The target is a YkgJ family cysteine cluster protein from Planctomycetota.

Target sequence: MTAAAAGSESGAGVPEQSGAGEPWYREGLQFTCTQCGDCCTGAPGDVWVTDEELREIADYLGKPIGEIRLFHTRLIRGRMLLTEFGNGDCTFFDPRGRKCTVYKARPVQCRTWPFWNSHLASPQAWQSVCEKCPGSGEGAFFSLEQIQERASRIDM

Starting minibinder sequence: RLEEILKRLLKRAFPEDADDVRVQPLRDDNRFYVTLDRLKIEALIELRMENGRIVEPEVAVPSSASEENKRIVRRVAREAVEEYRRLRR

Folding the sequences together gives this model.
Amino acid sequence: MTAAAAGSESGAGVPEQSGAGEPWYREGLQFTCTQCGDCCTGAPGDVWVTDEELREIADYLGKPIGEIRLFHTRLIRGRMLLTEFGNGDCTFFDPRGRKCTVYKARPVQCRTWPFWNSHLASPQAWQSVCEKCPGSGEGAFFSLEQIQERASRIDM
Amino acid sequence: RLEEILKRLLKRAFPEDADDVRVQPLRDDNRFYVTLDRLKIEALIELRMENGRIVEPEVAVPSSASEENKRIVRRVAREAVEEYRRLRR
């Protein structure tokens, strides 16, 4: 008599899940970076960087790493992050073309956008990203495994 | 106000490229990023504080900049800080 499922309901109030424990984005998501610049401008965002990531940027630009550290970083409680102008724009953002000047050498935090754990926590969190990032929800297809790989590279 | 003084003095120092002068404060409010794209000038001007007073600014210019342009930018930064200090008296 454990079949309490007789006549049970469509789970209108039950989250749809095809397998217990599978994430809501198991069928994949779409994303294409349109290089709109919205993630590089406006409200301050802390972009954490490692020395290795700065070296990659320096190599990409053909500049000494000491110049990159001096011009483009700051410290918060001993941790290094990319600095911003007073208006919140990343110092690598070129407002004339609205593009990141180091796009191919972006830190892991920027390179894994929009597939961060915080954005993937619920469909609603993802929808909020789609509202501010025009390429999120559209474009190239990313499988569950591809999304999880990106989310695992940095816990945002 | 220092941003405005810097912009004005840079435009005077580079009159043929005055429309290309950009001065942007960094988020920490004590560093100012300066560019003139056509001349390939890039500089960071940092205010230095000792005992609560602004002293000579520190200026960083990439090694690729000409020595003449480095000298001009450093001179402008010093003049701007001097003018800024006078206005605050």

All structures and binding effects described here are computed predictions, and none has been measured in an experiment.

Trial 1 makes the swaps L26V/Y33M/D37E in the starting design, which serves as the reference, meaning the best design so far. In the binder, loop residue L26 rests against target F85, Y33 on the second strand contacts target F71 and F85, and loop residue D37 forms a salt bridge with target R96. With these swaps, the binder is predicted to hold the target more loosely, so the reference stays. The variant has no reliable modelled placement, and its new contacts cannot be read. A shorter side chain at 26 and the loss of a ring at 33 may leave the target's phenylalanines less well covered, but the blame cannot be assigned to any one swap.

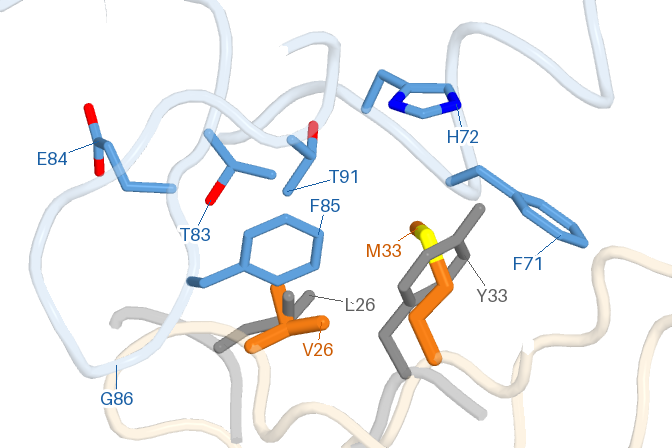
L26V and Y33M near target F71, H72 and F85, with old side chains in gray, new ones in orange and target residues in blue. Throughout, dashed lines are the polar contacts of just the one model drawn; the description keeps to bonds found in a majority of the models.

Trial 2 makes D20E/A43G/A60S. Binder D20, in a loop, only grazes target R96, and A43 on the third strand only grazes target F71. A60, on the fourth strand, lies against target L70 and F71. The resulting complex is predicted to be about as tight as the reference's, and the swaps are not kept. E20 and G43 remain marginal contacts, while S60 touches F71 but no longer L70. These modest changes appear tolerable, at least in combination.

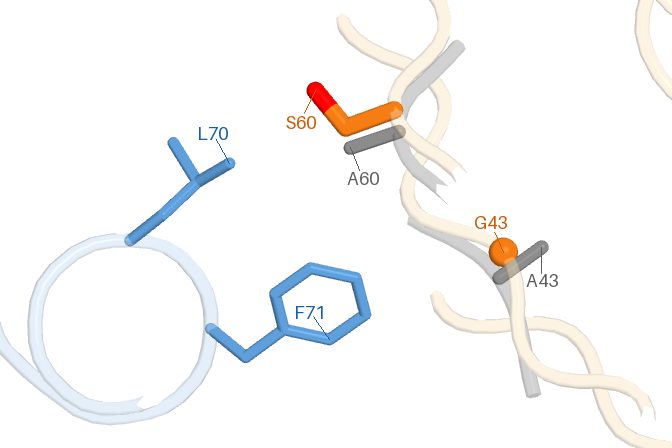
A60S and A43G beside target L70 and F71.

Trial 3 makes R31W on the binder's second strand, where the arginine hydrogen-bonds to the backbone of target L70 and T73. Following this swap, the target is expected to be bound far worse than by the reference, and R31 stays. No dependable arrangement of the complex emerges. Arginine is flexible and can reach backbone carbonyls with its hydrogen-bond donors. Tryptophan probably cannot reproduce that geometry, and its broad, rigid ring may simply not fit.

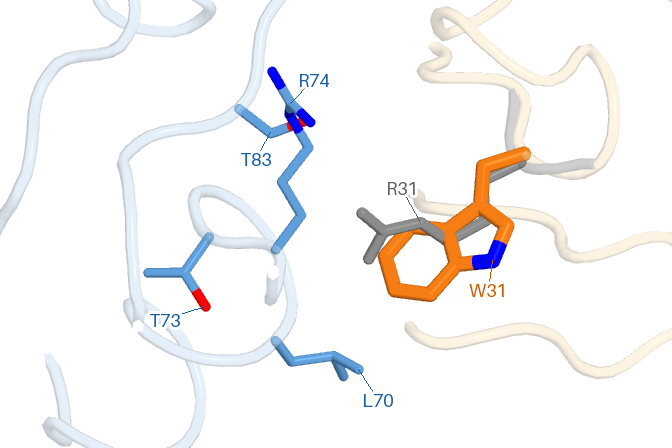
R31W laid onto the earlier design's pose, near target L70, T73, R74 and T83.

Trial 4 makes R27P in a binder loop. R27 forms salt bridges with target D46 and E84, and lies against E84 and the similarly charged target R74. Its backbone also hydrogen-bonds to that of E84. If this swap goes ahead, the reference is predicted to be much the better binder, so it is dropped. The variant cannot be placed on the target with confidence. Proline has neither a charge nor a backbone NH, and it restricts the shape of a loop, so it could disrupt the side-chain and backbone pairing together.

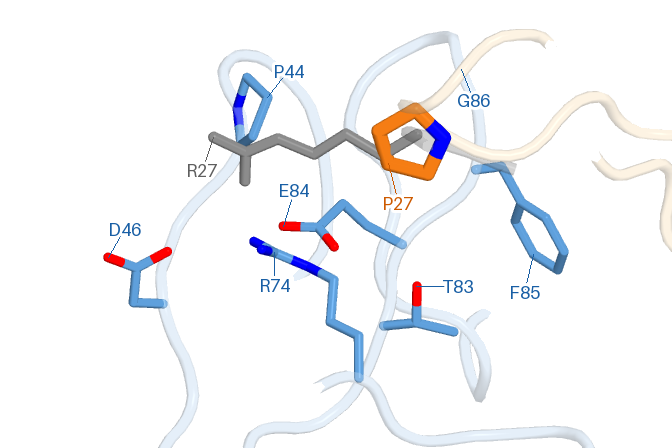
R27P among target D46, R74, E84 and F85.

Trial 5 makes Q24L on the binder's first strand, where the glutamine leans on target F85. Following Q24L, the modelled complex shows essentially unchanged binding, and the reference keeps Q24. Leucine leans on F85 as well. The methylene groups of glutamine may already supply what the ring needs from this position, leaving little to gain from a more hydrophobic residue.

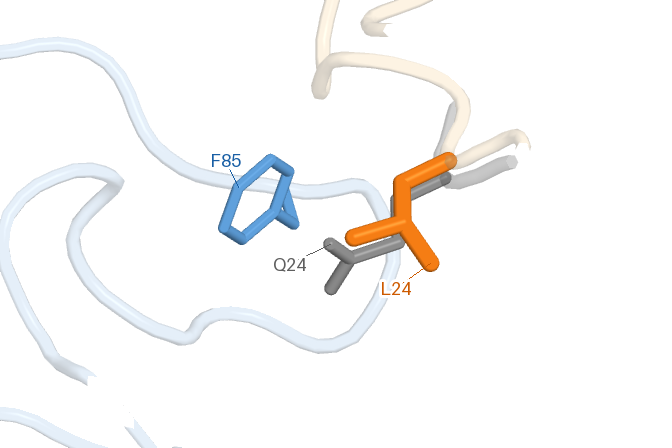
Q24L next to target F85.

Trial 6 makes R22L on the same strand, where the arginine just brushes target P95. The binder carrying R22L is predicted to outperform the reference, and it becomes the new reference. L22 settles against target P95 and R96. Nearby, binder D20 and T35 gain hydrogen bonds to R96, while the salt bridges from binder R27 to target D46 and from binder D37 to R96 disappear. Leucine plausibly suits the proline ring and the nonpolar stem of R96, and removing a positive charge beside that arginine may also help.

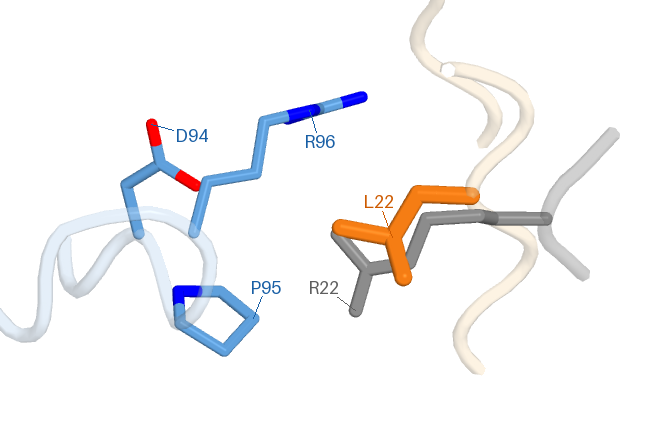
R22L beside target D94, P95 and R96.

Trial 7 makes R27D. In the current reference, binder R27 still lies against target R74 and holds target E84 through a salt bridge and a backbone hydrogen bond. With R27D, the binder is predicted to grip the target far more loosely, and the swap is discarded. There is no trustworthy bound structure to inspect. The likely difficulty is charge reversal, which puts a carboxylate near the target's acidic E84 and D46. Taken with R27P, this suggests that the arginine side chain matters, since aspartate retains a backbone NH and still fares badly.

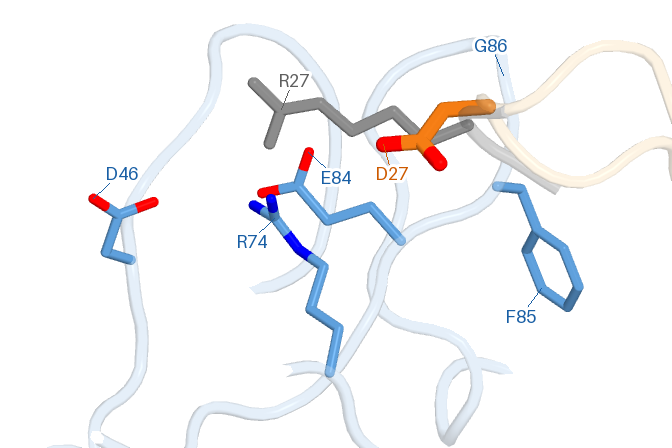
R27D near target D46, R74 and E84.

Trial 8 makes L22Q/A43G/L44M. Binder L22 contacts target P95 and R96, A43 skims target F71, and its third-strand neighbour L44 sits against target L70 and F71. The complex bearing these swaps is computed to be looser than the reference's, so none is carried forward. Q22 has no lasting contact, G43 still skims F71, and M44 keeps F71 but loses L70. Among other shifts, binder D20 lets go of R96, while binder R31 regains hydrogen bonds to the target backbone. Reduced nonpolar packing at 22 and 44 is a reasonable explanation, though their effects are not separated.

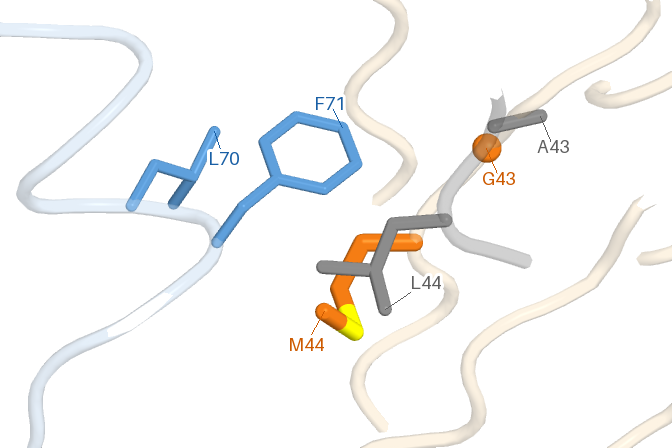
L44M and A43G with target L70 and F71.

Trial 9 makes A60R, at a binder position where alanine now touches target F71. Following A60R, the target is expected to be bound less well than by the reference, which stands. R60 lies against target L70 instead of F71. Elsewhere, binder D37 regains its salt bridge with target R96, and binder P62 and E42 come close to target E67, the latter bringing like charges together. A long, charged side chain may be a poor partner for this hydrophobic patch on the target's helix.

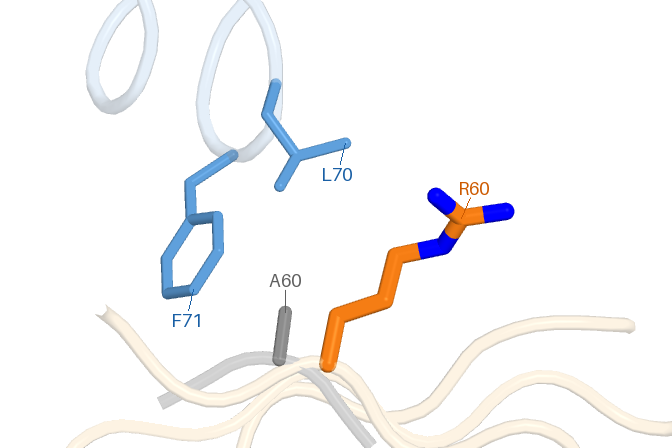
A60R beside target L70 and F71.

Trial 10 makes P62A in the loop after the binder's fourth strand, where the proline rests on target F71. If this swap is made, the reference is predicted to be outperformed, so the variant takes its place, carrying R22L/P62A. A62 still rests on F71. Binder D37 gains the salt bridge to target R96, and binder E42 approaches target E67, but both changes also accompanied the unfavorable A60R. The contacts therefore do not explain the gain. Possibly the loop sits more comfortably without proline's constraint.

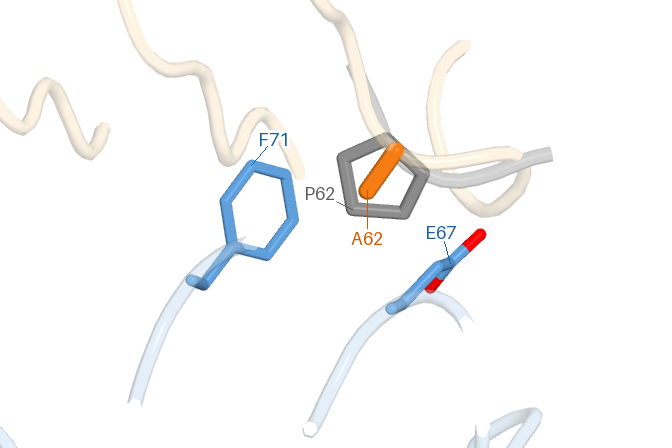
P62A near target E67 and F71.

Trial 11 makes N51G, at a binder loop position with no persistent contact with the target. After this swap, the complex shows about the same predicted binding, and N51 is retained. Glycine makes no steady contact either, so the position probably lies too far from the interface for this change to matter.

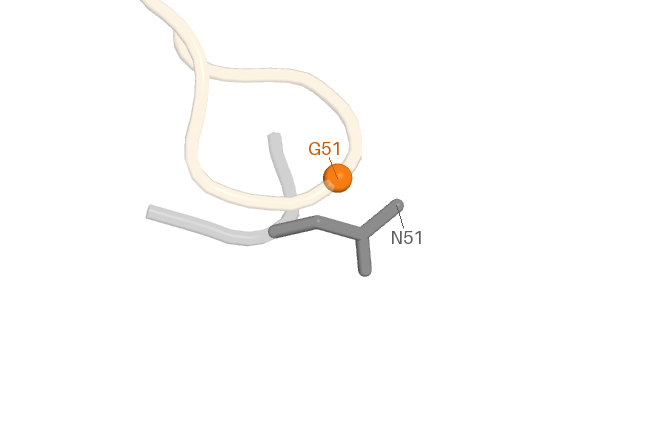
N51G, with no target residue close enough to be drawn.

Trial 12 makes A43D on the binder's third strand, where alanine has only a glancing contact with target F71. The binder carrying A43D falls far short of the reference in predicted binding and is set aside. D43 makes no stable target contact. Binder E42 loses its packing against F71, and binder S63 loses a backbone hydrogen bond to target E67. Because glycine was tolerated here in trial 2, the trouble is probably the added charge or bulk, which could disturb the strand and its neighbours. A residue can matter even when it hardly meets the target.

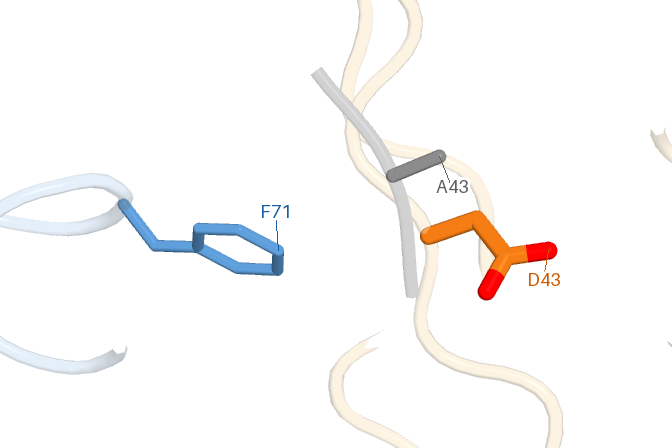
A43D near target F71.

Trial 13 makes L26I/D37N/V59I. Binder L26 lies against target F85. D37 pairs with target R96 but also sits near the negatively charged target D94, and V59, on the fourth strand, has no regular target contact. With these swaps, the binder is predicted to hold the target more tightly, and all three enter the reference. I26 stays on F85, N37 hydrogen-bonds to D94 and R96, and I59 remains out of steady contact. Binder R27 also gains packing against target E84, and binder A60 against target F71. A neutral amide can both donate and accept hydrogen bonds, so it may suit the mixed charges of D94 and R96 better than a carboxylate does. The isoleucines could contribute too, and the credit belongs to the set.

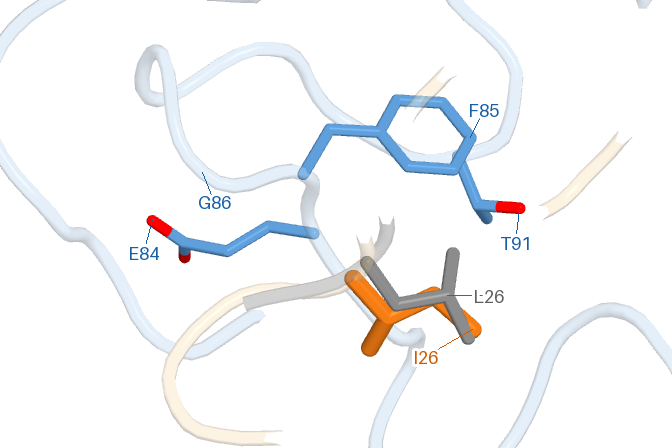
L26I among target E84, F85, G86 and T91.

Trial 14 makes I26T/N37D/L44R. Binder I26 covers target F85, N37 bonds to target D94 and R96, and L44 contacts target L70 and F71. The modelled complex is far looser than the reference's, and the swaps are rejected. T26 only brushes target E84, F85 and G86. D37 recovers its salt bridge to R96 along with its unfavorable closeness to D94. R44 still lies on L70 and F71 and adds a hydrogen bond to the L70 backbone. Binder R27 loses its packing on E84, and binder T35 its hydrogen bond to R96. Poorer coverage of F85, renewed repulsion and a charge on the hydrophobic patch may each play a part.

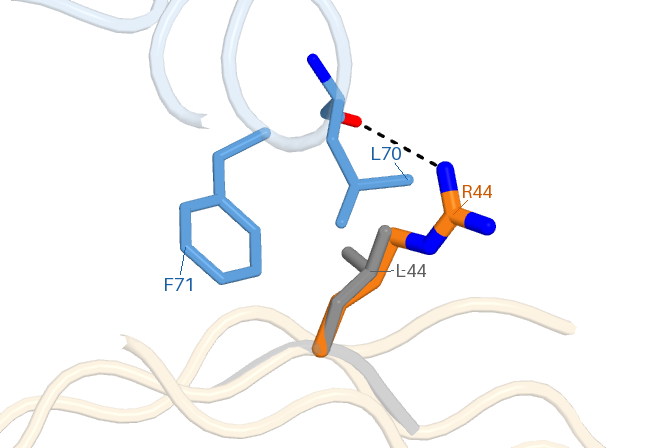
L44R beside target L70 and F71.

Trial 15 makes A60H, where the binder's alanine again sits against target F71. Following A60H, the target is expected to be bound about as well as by the reference, so alanine stays. H60 reaches both target L70 and F71, with no evident benefit. Since histidine is tolerated, as serine was in trial 2, arginine's penalty here more likely reflects its length or charge than a strict need for a small residue.

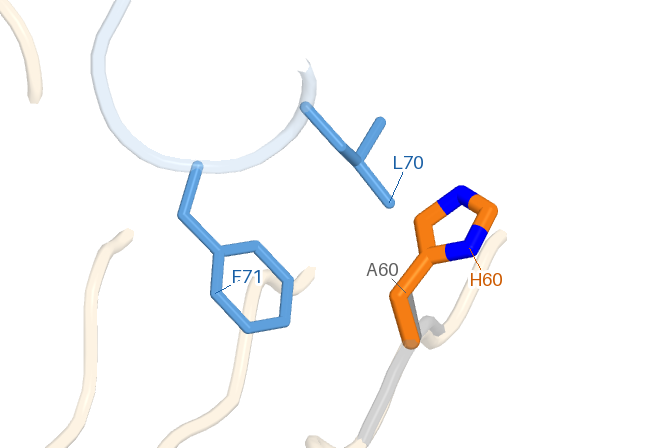
A60H with target L70 and F71.

The best design overall is the one from trial 13. It carries R22L/L26I/D37N/V59I/P62A, is predicted to bind far better than the starting design, and has a confidently modelled interface.

Final sequence: RLEEILKRLLKRAFPEDADDVLVQPIRDDNRFYVTLNRLKIEALIELRMENGRIVEPEIAVASSASEENKRIVRRVAREAVEEYRRLRR

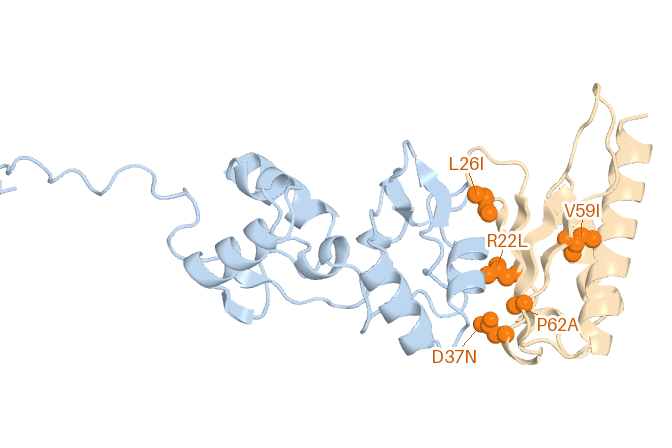
The whole final complex, with the target in pale blue, the binder in pale orange and the side chains that differ from the start as orange spheres.

The predictions favor a binder that covers the target's exposed nonpolar groups and matches the polar groups around them. At target L70 and F71, they favor uncharged packing from binder Y33, L44, A60 and A62. Position 60 accepts serine or histidine without gain, and alanine is preferred to proline at 62. At the edge of this patch, binder E42 pairs with target K63, and binder S63 hydrogen-bonds to target E67, though neither position was varied.

Along target E84 to G86, the modelled binder pairs backbone to backbone through P25 and R27, and surrounds F85 with Q24, I26 and Y33. The predictions favor arginine at 27 to meet E84, and are consistent with a sizeable hydrophobic side chain at 26 and an aromatic one at 33, although those two were changed only alongside other positions. At target D94 to R96, they favor leucine at binder position 22, with polar partners at D20, T35 and N37, the last again supported only by combined swaps.

The changes to avoid, according to these predictions, are proline or aspartate at binder position 27, tryptophan at 31, aspartate at 43 and arginine at 60. With less certainty, they also argue against a small polar residue at 26 and a charged one at 44.